The target, a DUF3291 domain-containing protein from a Methylophilaceae bacterium, had the sequence: MALLSMTRLQLKSISLLPKFIIQNERVVKQLRMSDGFLNGKTMIDFNLAAWTTTLWQNEEAMRAFYTSGAHRNIMPTLSNYSNEAVVCHISFDGDGLPDWHFVHEKLSTIGKFSTVLTQPTQNHLNKKIVMPKVTFLTRPIKPSK

The starting design, a 67-residue minibinder, had the sequence: QKLSPEEIAKKLKKFKKEMIEEFNEWKKDNDDDDGGGDDDDDDDDDERELLDRSKEVYVFVKQYLSQ

A model of the two together, with the target as the first chain:
């Protein structure tokens, strides 16, 4: 049974986007090379929220990715740049990634909301997630060989 | 409240400048190995992908500032 990891992180300001994009590219490179990584996609919506969905062979593979390399290095920056942050992980029996509506529903119902944001929005404090606004920045991420 | 066309243009110019600065820093980090000079495969693919991504992000920012 594979593990589906879902995240949403909202940036405080558009002015943070250049640094975020470049740092995210380092994370994407790490992700493509990660053992047990099966499939993924990311999106940035018009709320300045970055959404990520990744599929892993198991939870151990996922956690090895999150705790090492470029992802570990950007974690302090992400906490400082964000006013909303929520994650969840579920066992997943599909072979394709779910759509962003499914991701919104899972994060809204069983998501774990960060407790370390310095300037959380009222939505974050109320554990509420707005629907993603339509964007064309959805990007698939495939494993490297 | 909408920004004026002049404010949008100014913010886009600043965004483009900052994106170029971050791209050059990324490029510098990736060019630190002393591999062959005429590598026409792996490193060029990463640079091209990031350049294409940066163009997509610019279009996104223009739309975001215009709403």
């Amino acid at each position: 049974m594979a593990l589906l990891s879902m995240t949403r992180l909202q940036l405080k300001s558009i002015s943070l986007l250049p640094k975020f994009i470049i740092q995210n590219e380092r994370v994407v490179k790490q992700l493509r090379m990660s053992d047990g990584f099966l499939n993924g996609k990311t999106m940035i919506d018009f709320n300045l929220a970055a959404w990520t969905t990744t599929l892993w062979q198991n939870e151990e593979a996922m956690r090895a990715f999150y705790t090492s390399g470029a992802h570990r290095n950007i974690m302090p920056t992400l906490s400082n740049y964000s006013n909303e942050a929520v994650v969840c992980h579920i066992s997943f029996d599909g072979d394709g990634l779910p759509d962003w509506h499914f991701v919104h529903e899972k994060l809204s119902t069983i998501g774990k909301f960060s407790t370390v944001l310095t300037q959380p929005t009222q939505n974050h404090l109320n554990k509420k997630i707005v629907m993603p606004k339509v964007t064309f920045l959805t990007r698939p991420i495939k494993p490297s060989k | 409240q909408k920004l004026s066309p002049e404010e949008i243009a100014k913010k886009l110019k600043k965004f483009k400048k900052e994106m170029i600065e971050e791209f050059n820093e990324w490029k510098k980090d990736n060019d630190d190995d002393d591999g062959g000079g005429d590598d026409d495969d792996d490193d060029d693919d990463d640079e091209r992908e990031l350049l294409d991504r940066s163009k997509e992000v610019y279009v996104f920012v223009k739309q975001y500032l215009s709403q």

The site combined a helical stretch of the target, from Ile14 to Arg32, with strand and loop residues around Phe46 and Leu137. It was largely hydrophobic, with basic residues including Lys19, Arg26, Lys29, Arg32 and Arg139, and the binder covered it with two helices. All structures and effects described here came from computational prediction and assessment of the interface, not from measurement. Each step modified the parent, the best design up to that point.

Step 1 combined L50F and F60Y in the binder's second helix. Leu50 had rested on target Ile22 and Glu25, and Phe60 among target Leu17, Ile44, Asp45, Phe46, Leu48 and Leu137. Predicted affinity was lower. Phe50 kept the same partners, while Tyr60 added target Thr135, Phe136 and a hydrogen bond to the Asp45 backbone. Burying a hydroxyl or enlarging position 50 may have cost more than these contacts returned.

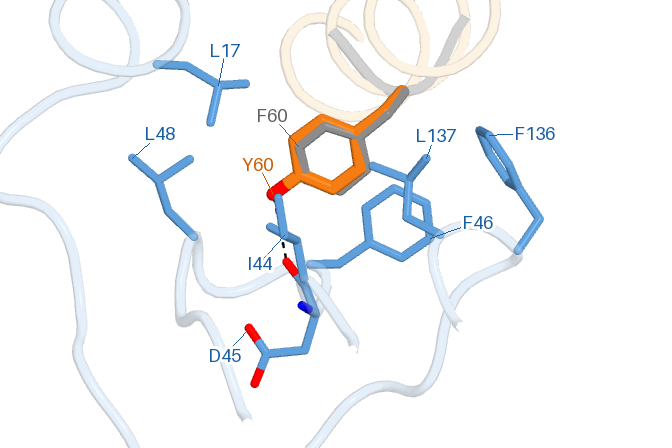
F60Y is shown with the old side chain in gray, the new in orange, and target residues including Asp45, Phe46 and Leu137 in blue. Throughout, dashed lines are the polar contacts of just the one model drawn; the description keeps to bonds found in a majority of the models.

Step 2 introduced F23L and V61A, where Phe23 had only grazed target Ile22 and Val61 had met target Ile14. The pair was computed to be favorable and was carried forward. Leu23 settled against Ile22 and Ala61 still touched Ile14. Binder Phe15 now reached Ile14 too, and binder Gln67 hydrogen-bonded to the target Phe46 backbone. Smaller side chains may have let the helices seat more closely, although neither substitution was tested alone.

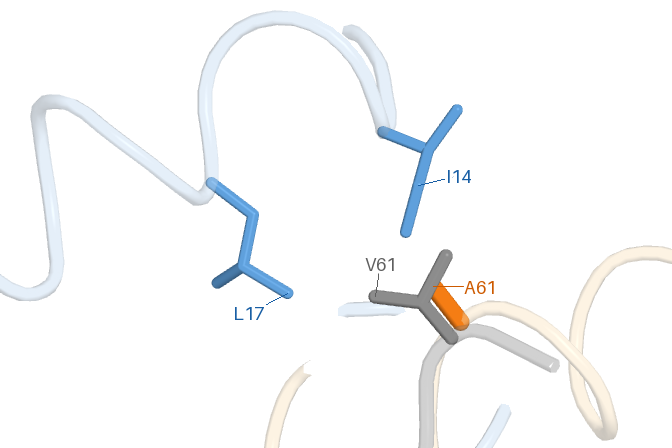
V61A is shown beside target Ile14 and Leu17.

In step 3, E22L replaced a glutamate that lay against target Pro18 and Ile22 and formed a salt bridge with Lys19, while E56P replaced one at the fringe of target Phe136 and Leu137. The variant was far less likely to bind, by the model. Leu22 kept its neighbors without the salt bridge, and binder Met19 and Leu50 left target Ile22. The lost charge pair, a proline distorting the second helix, or both could have been responsible.

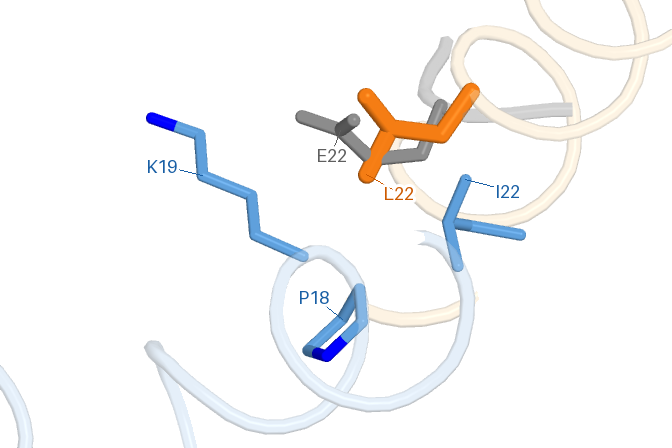
E22L is shown with target Pro18, Lys19 and Ile22.

Step 4 shortened the same glutamate with E22D and, with L23A, the leucine lying on target Ile22. Predicted affinity fell sharply. Asp22 kept the salt bridge to target Lys19 and bonded to its backbone, but lost Pro18. Ala23 scarcely reached Ile22, and binder Met19 lost target Ile21 and Ile22. The charge pair was apparently not enough once the surrounding packing had thinned.

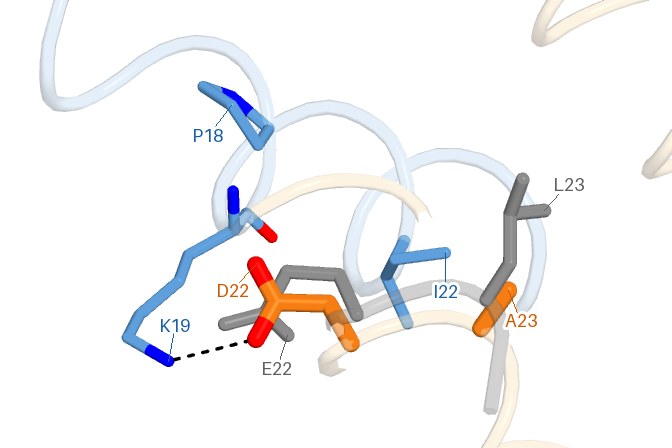
E22D and L23A appear opposite target Pro18, Lys19 and Ile22.

Step 5 made E49Q and V59D. In this parent, Glu49 only brushed target Arg32, and Val59 leaned on target Phe136. Predicted affinity was essentially unchanged, and the parent was retained. Gln49 still brushed Arg32, whereas Asp59 had no stable partner, suggesting that the valine's contact was dispensable.

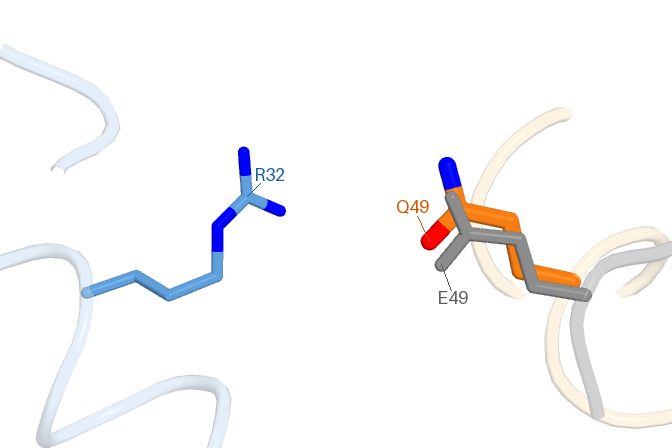
E49Q is shown near target Arg32.

Step 6 paired F15H with Q67W. Phe15 had covered target Ile14, Leu17 and Pro18, and the terminal Gln67 had bonded to the target Phe46 backbone. The change was computed to be strongly unfavorable. The binder could no longer be placed reliably, so its new contacts were unknown. A polar histidine on that hydrophobic patch was a plausible cause, though the tryptophan may have contributed.

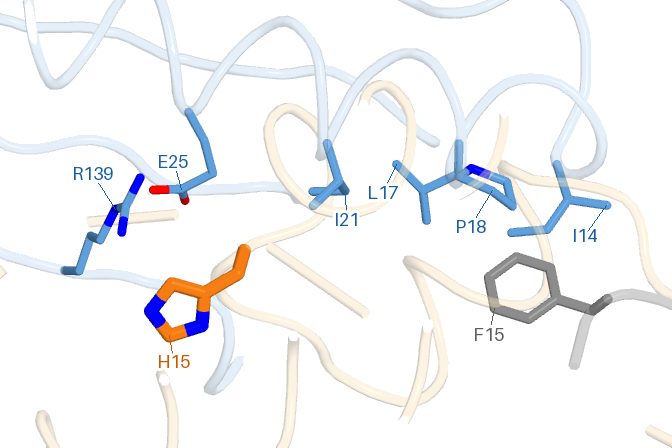
F15H is overlaid on the parent's pose, with target residues including Ile14, Leu17 and Pro18.

In step 7, E56R changed the glutamate bordering target Phe136 and Leu137, and F60I changed the ring that spanned the target from Ile14 and Leu17 to Phe46 and Leu137. By the model, binding was less likely. Ile60 retained only target Ile44, Phe46 and Leu137, and Arg56 stayed peripheral. Isoleucine was probably too small to bridge the target's helix, strands and loops as phenylalanine had.

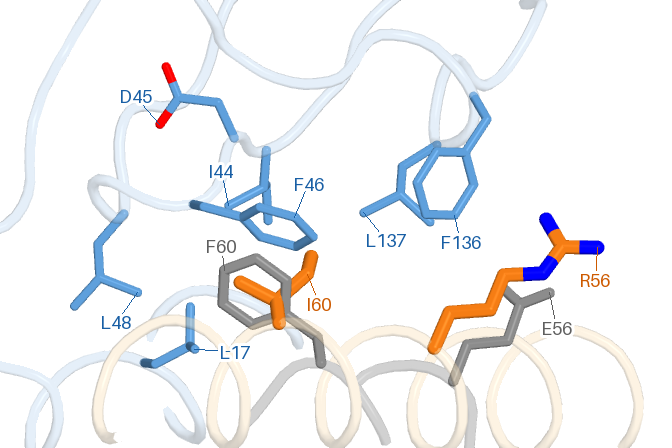
F60I and E56R are shown with target residues including Leu17, Ile44, Phe46 and Leu137.

Step 8 tested M19F and L65M. Met19 had contacted target Pro18, Ile21 and Ile22, while Leu65 hardly reached target Ile14. The variant had lower predicted affinity. Phe19 kept the same partners and Met65 made fuller contact with Ile14, so the contacts did not explain the decline.

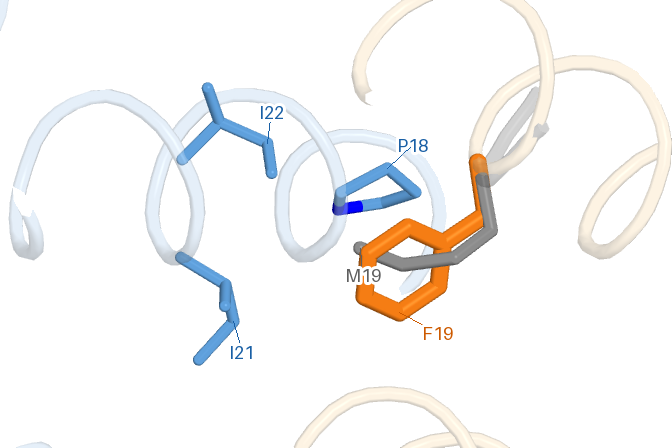
M19F appears against target Pro18, Ile21 and Ile22.

Step 9 introduced D46E and R53Y. Asp46 had formed a salt bridge with target Lys29, and Arg53 had paired with target Glu25 while lying against the like-charged target Arg139. Predicted affinity was higher, and both substitutions joined F23L and V61A in the parent. Tyr53 lay against target Ile21, Leu137 and Arg139. Glu46 only skimmed Lys29, which now hydrogen-bonded to binder Asn30. Replacing charge repulsion with aromatic packing may have outweighed the lost salt bridges, although the two substitutions were not separated.

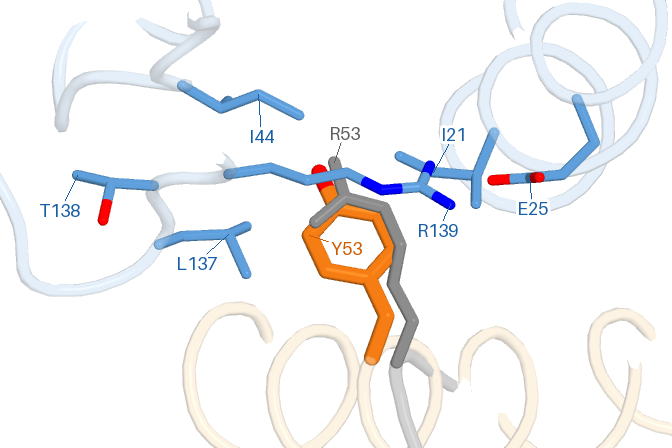
R53Y is shown among target residues including Ile21, Glu25, Leu137 and Arg139.

Step 10 combined K11R, at a position with no persistent target contact, and W26Y, where the tryptophan rested on target Ile22. The pair was computed to be neutral and was not kept. Arg11 remained unengaged, and Tyr26 touched target Ile22, Glu25 and Arg26, while binder Asn30 lost its hydrogen bond. Either aromatic ring seemed adequate here.

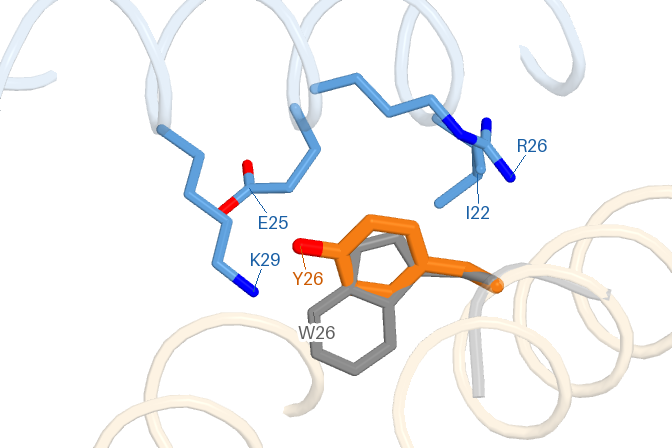
W26Y is shown with target Ile22, Glu25, Arg26 and Lys29.

In step 11 the substitutions were D52E and Y64F. Asp52 had no regular partner, whereas Tyr64 sat against target Ile14, Phe46 and Leu48. The model found binding about as likely as before, and the parent stood. Glu52 stayed clear of the target and Phe64 kept the same contacts, implying that the hydroxyl added little.

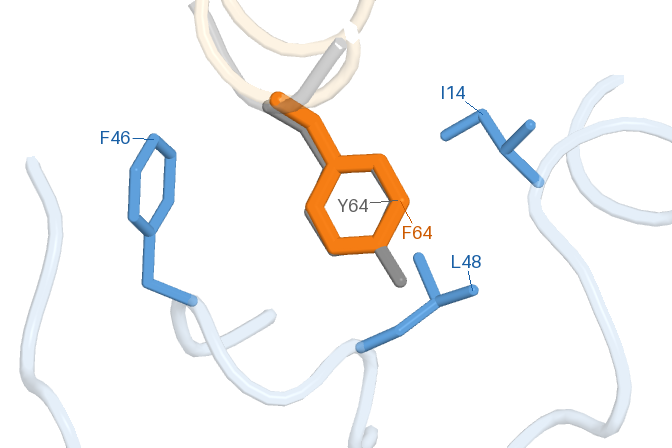
Y64F appears beside target Ile14, Phe46 and Leu48.

Step 12 made the adjacent substitutions E56Y and V57F. Glu56 had skirted target Phe136 and Leu137, and Val57 had nestled among target Leu17, Ile21 and Leu137. Predicted affinity was much lower. Tyr56 engaged Phe136 and Leu137, and Phe57 exchanged Leu137 for target Ile44. Elsewhere, binder Glu49, Tyr53 and Phe60 lost target Arg32, Leu137 and Ile14, respectively. The added bulk probably pushed neighboring side chains out of place.

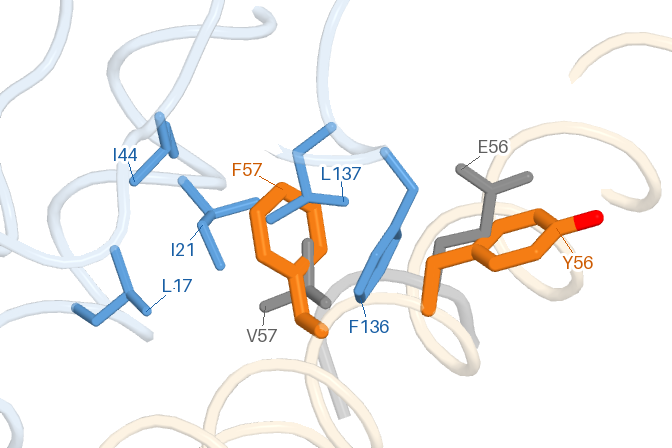
V57F and E56Y are shown with target Leu17, Ile21, Ile44, Phe136 and Leu137.

Step 13 replaced the same valine through V57P and the alanine facing target Ile14 through A61N. This was computed to be highly unfavorable, and no dependable binding arrangement emerged. Proline, which lacks a backbone amide hydrogen, may have disrupted the second helix, and asparagine would have brought a polar group to a hydrophobic surface.

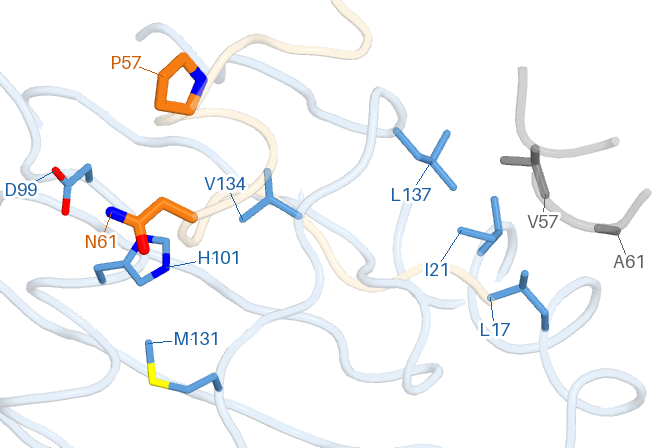
V57P and A61N are superimposed on the parent's pose, with target residues including Leu17, Ile21 and Leu137.

Step 14 applied V57Y and F60E to two residues that shared target Leu17 and Leu137. Binding became far less likely, by the model, and the binder's position was uncertain. Glutamate would have buried a charge in the hydrophobic pocket, while tyrosine may have crowded the space that valine had occupied.

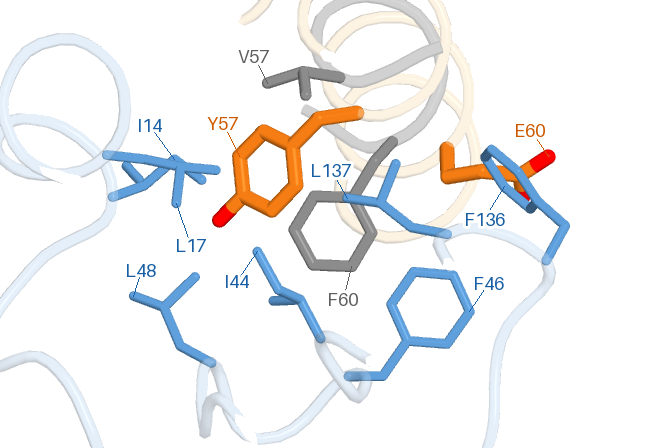
F60E and V57Y are overlaid on the parent's pose, with target residues including Leu17, Ile44, Phe46 and Leu137.

Step 15 tested E49K and Q63L. In this parent, Glu49 formed salt bridges with target Arg32 and Arg139, and Gln63 touched target Phe46. Predicted affinity stayed about level, and neither substitution was adopted. Lys49 made no lasting contact, while Leu63 reached target Phe136 as well as Phe46. Either the salt bridges contributed little or the added packing offset their loss.

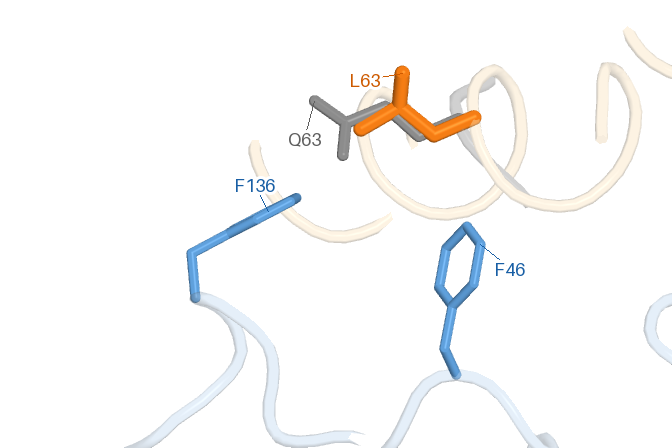
Q63L is shown with target Phe46 and Phe136.

Step 16 introduced E46P and A61P, where Glu46 had lightly touched target Lys29 and Ala61 had met target Ile14. Predicted affinity dropped steeply, and the complex could not be modelled with confidence. Two prolines in the second helix probably disturbed the backbone that presented much of the binding surface.

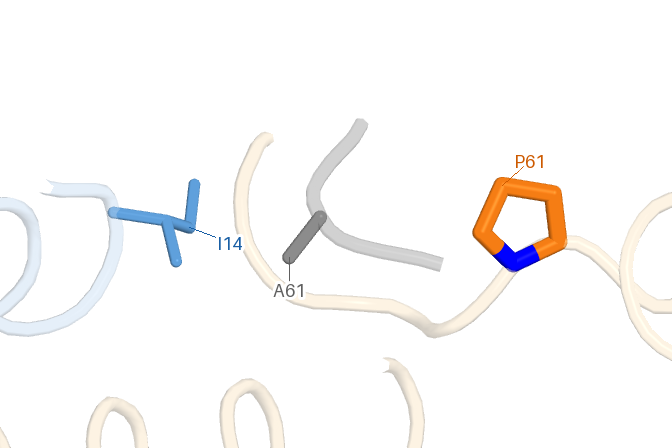
A61P is superimposed on the parent's pose near target Ile14.

The best design overall came from step 9 and carried F23L, D46E, R53Y and V61A. It had a confidently modelled interface and higher predicted affinity than the start, and its sequence was: QKLSPEEIAKKLKKFKKEMIEELNEWKKDNDDDDGGGDDDDDDDDEERELLDYSKEVYVFAKQYLSQ

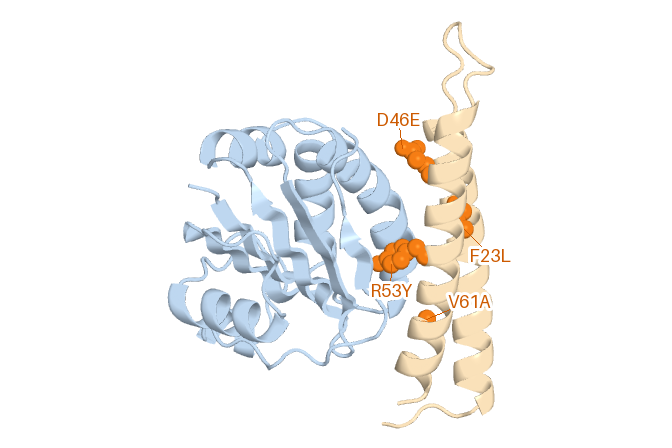
The final complex is shown with the target in pale blue, the binder in pale orange, and side chains that differ from the start as orange spheres.

Taken together, the predictions favored two intact helices presenting a closely fitted hydrophobic face. Because substitutions came in pairs, the preferences at single positions remained inferences. Binder Phe60 made the broadest contacts, in the pocket around target Leu17, Ile44, Phe46 and Leu137, and variants with tyrosine, isoleucine or glutamate there all fared worse. Around it, the favored binder had a compact Val57, a small Ala61 and an aromatic ring at 64, with or without a hydroxyl. Position 53 was served by an uncharged aromatic beside target Arg139.

Along the target's helix, the predictions favored binder Phe15, Met19 and Leu23 for nonpolar packing, Glu22 for both its reach and its charge pairing with target Lys19, and tryptophan or tyrosine at 26. Binder positions 11, 49, 52, 59 and 63 tolerated the substitutions tried. The features to avoid, by the model, were prolines in the second helix, large rings at 57, and polar or charged replacements at 15, 60 and 61. Added contacts alone did not ensure higher predicted affinity, particularly when existing packing was displaced.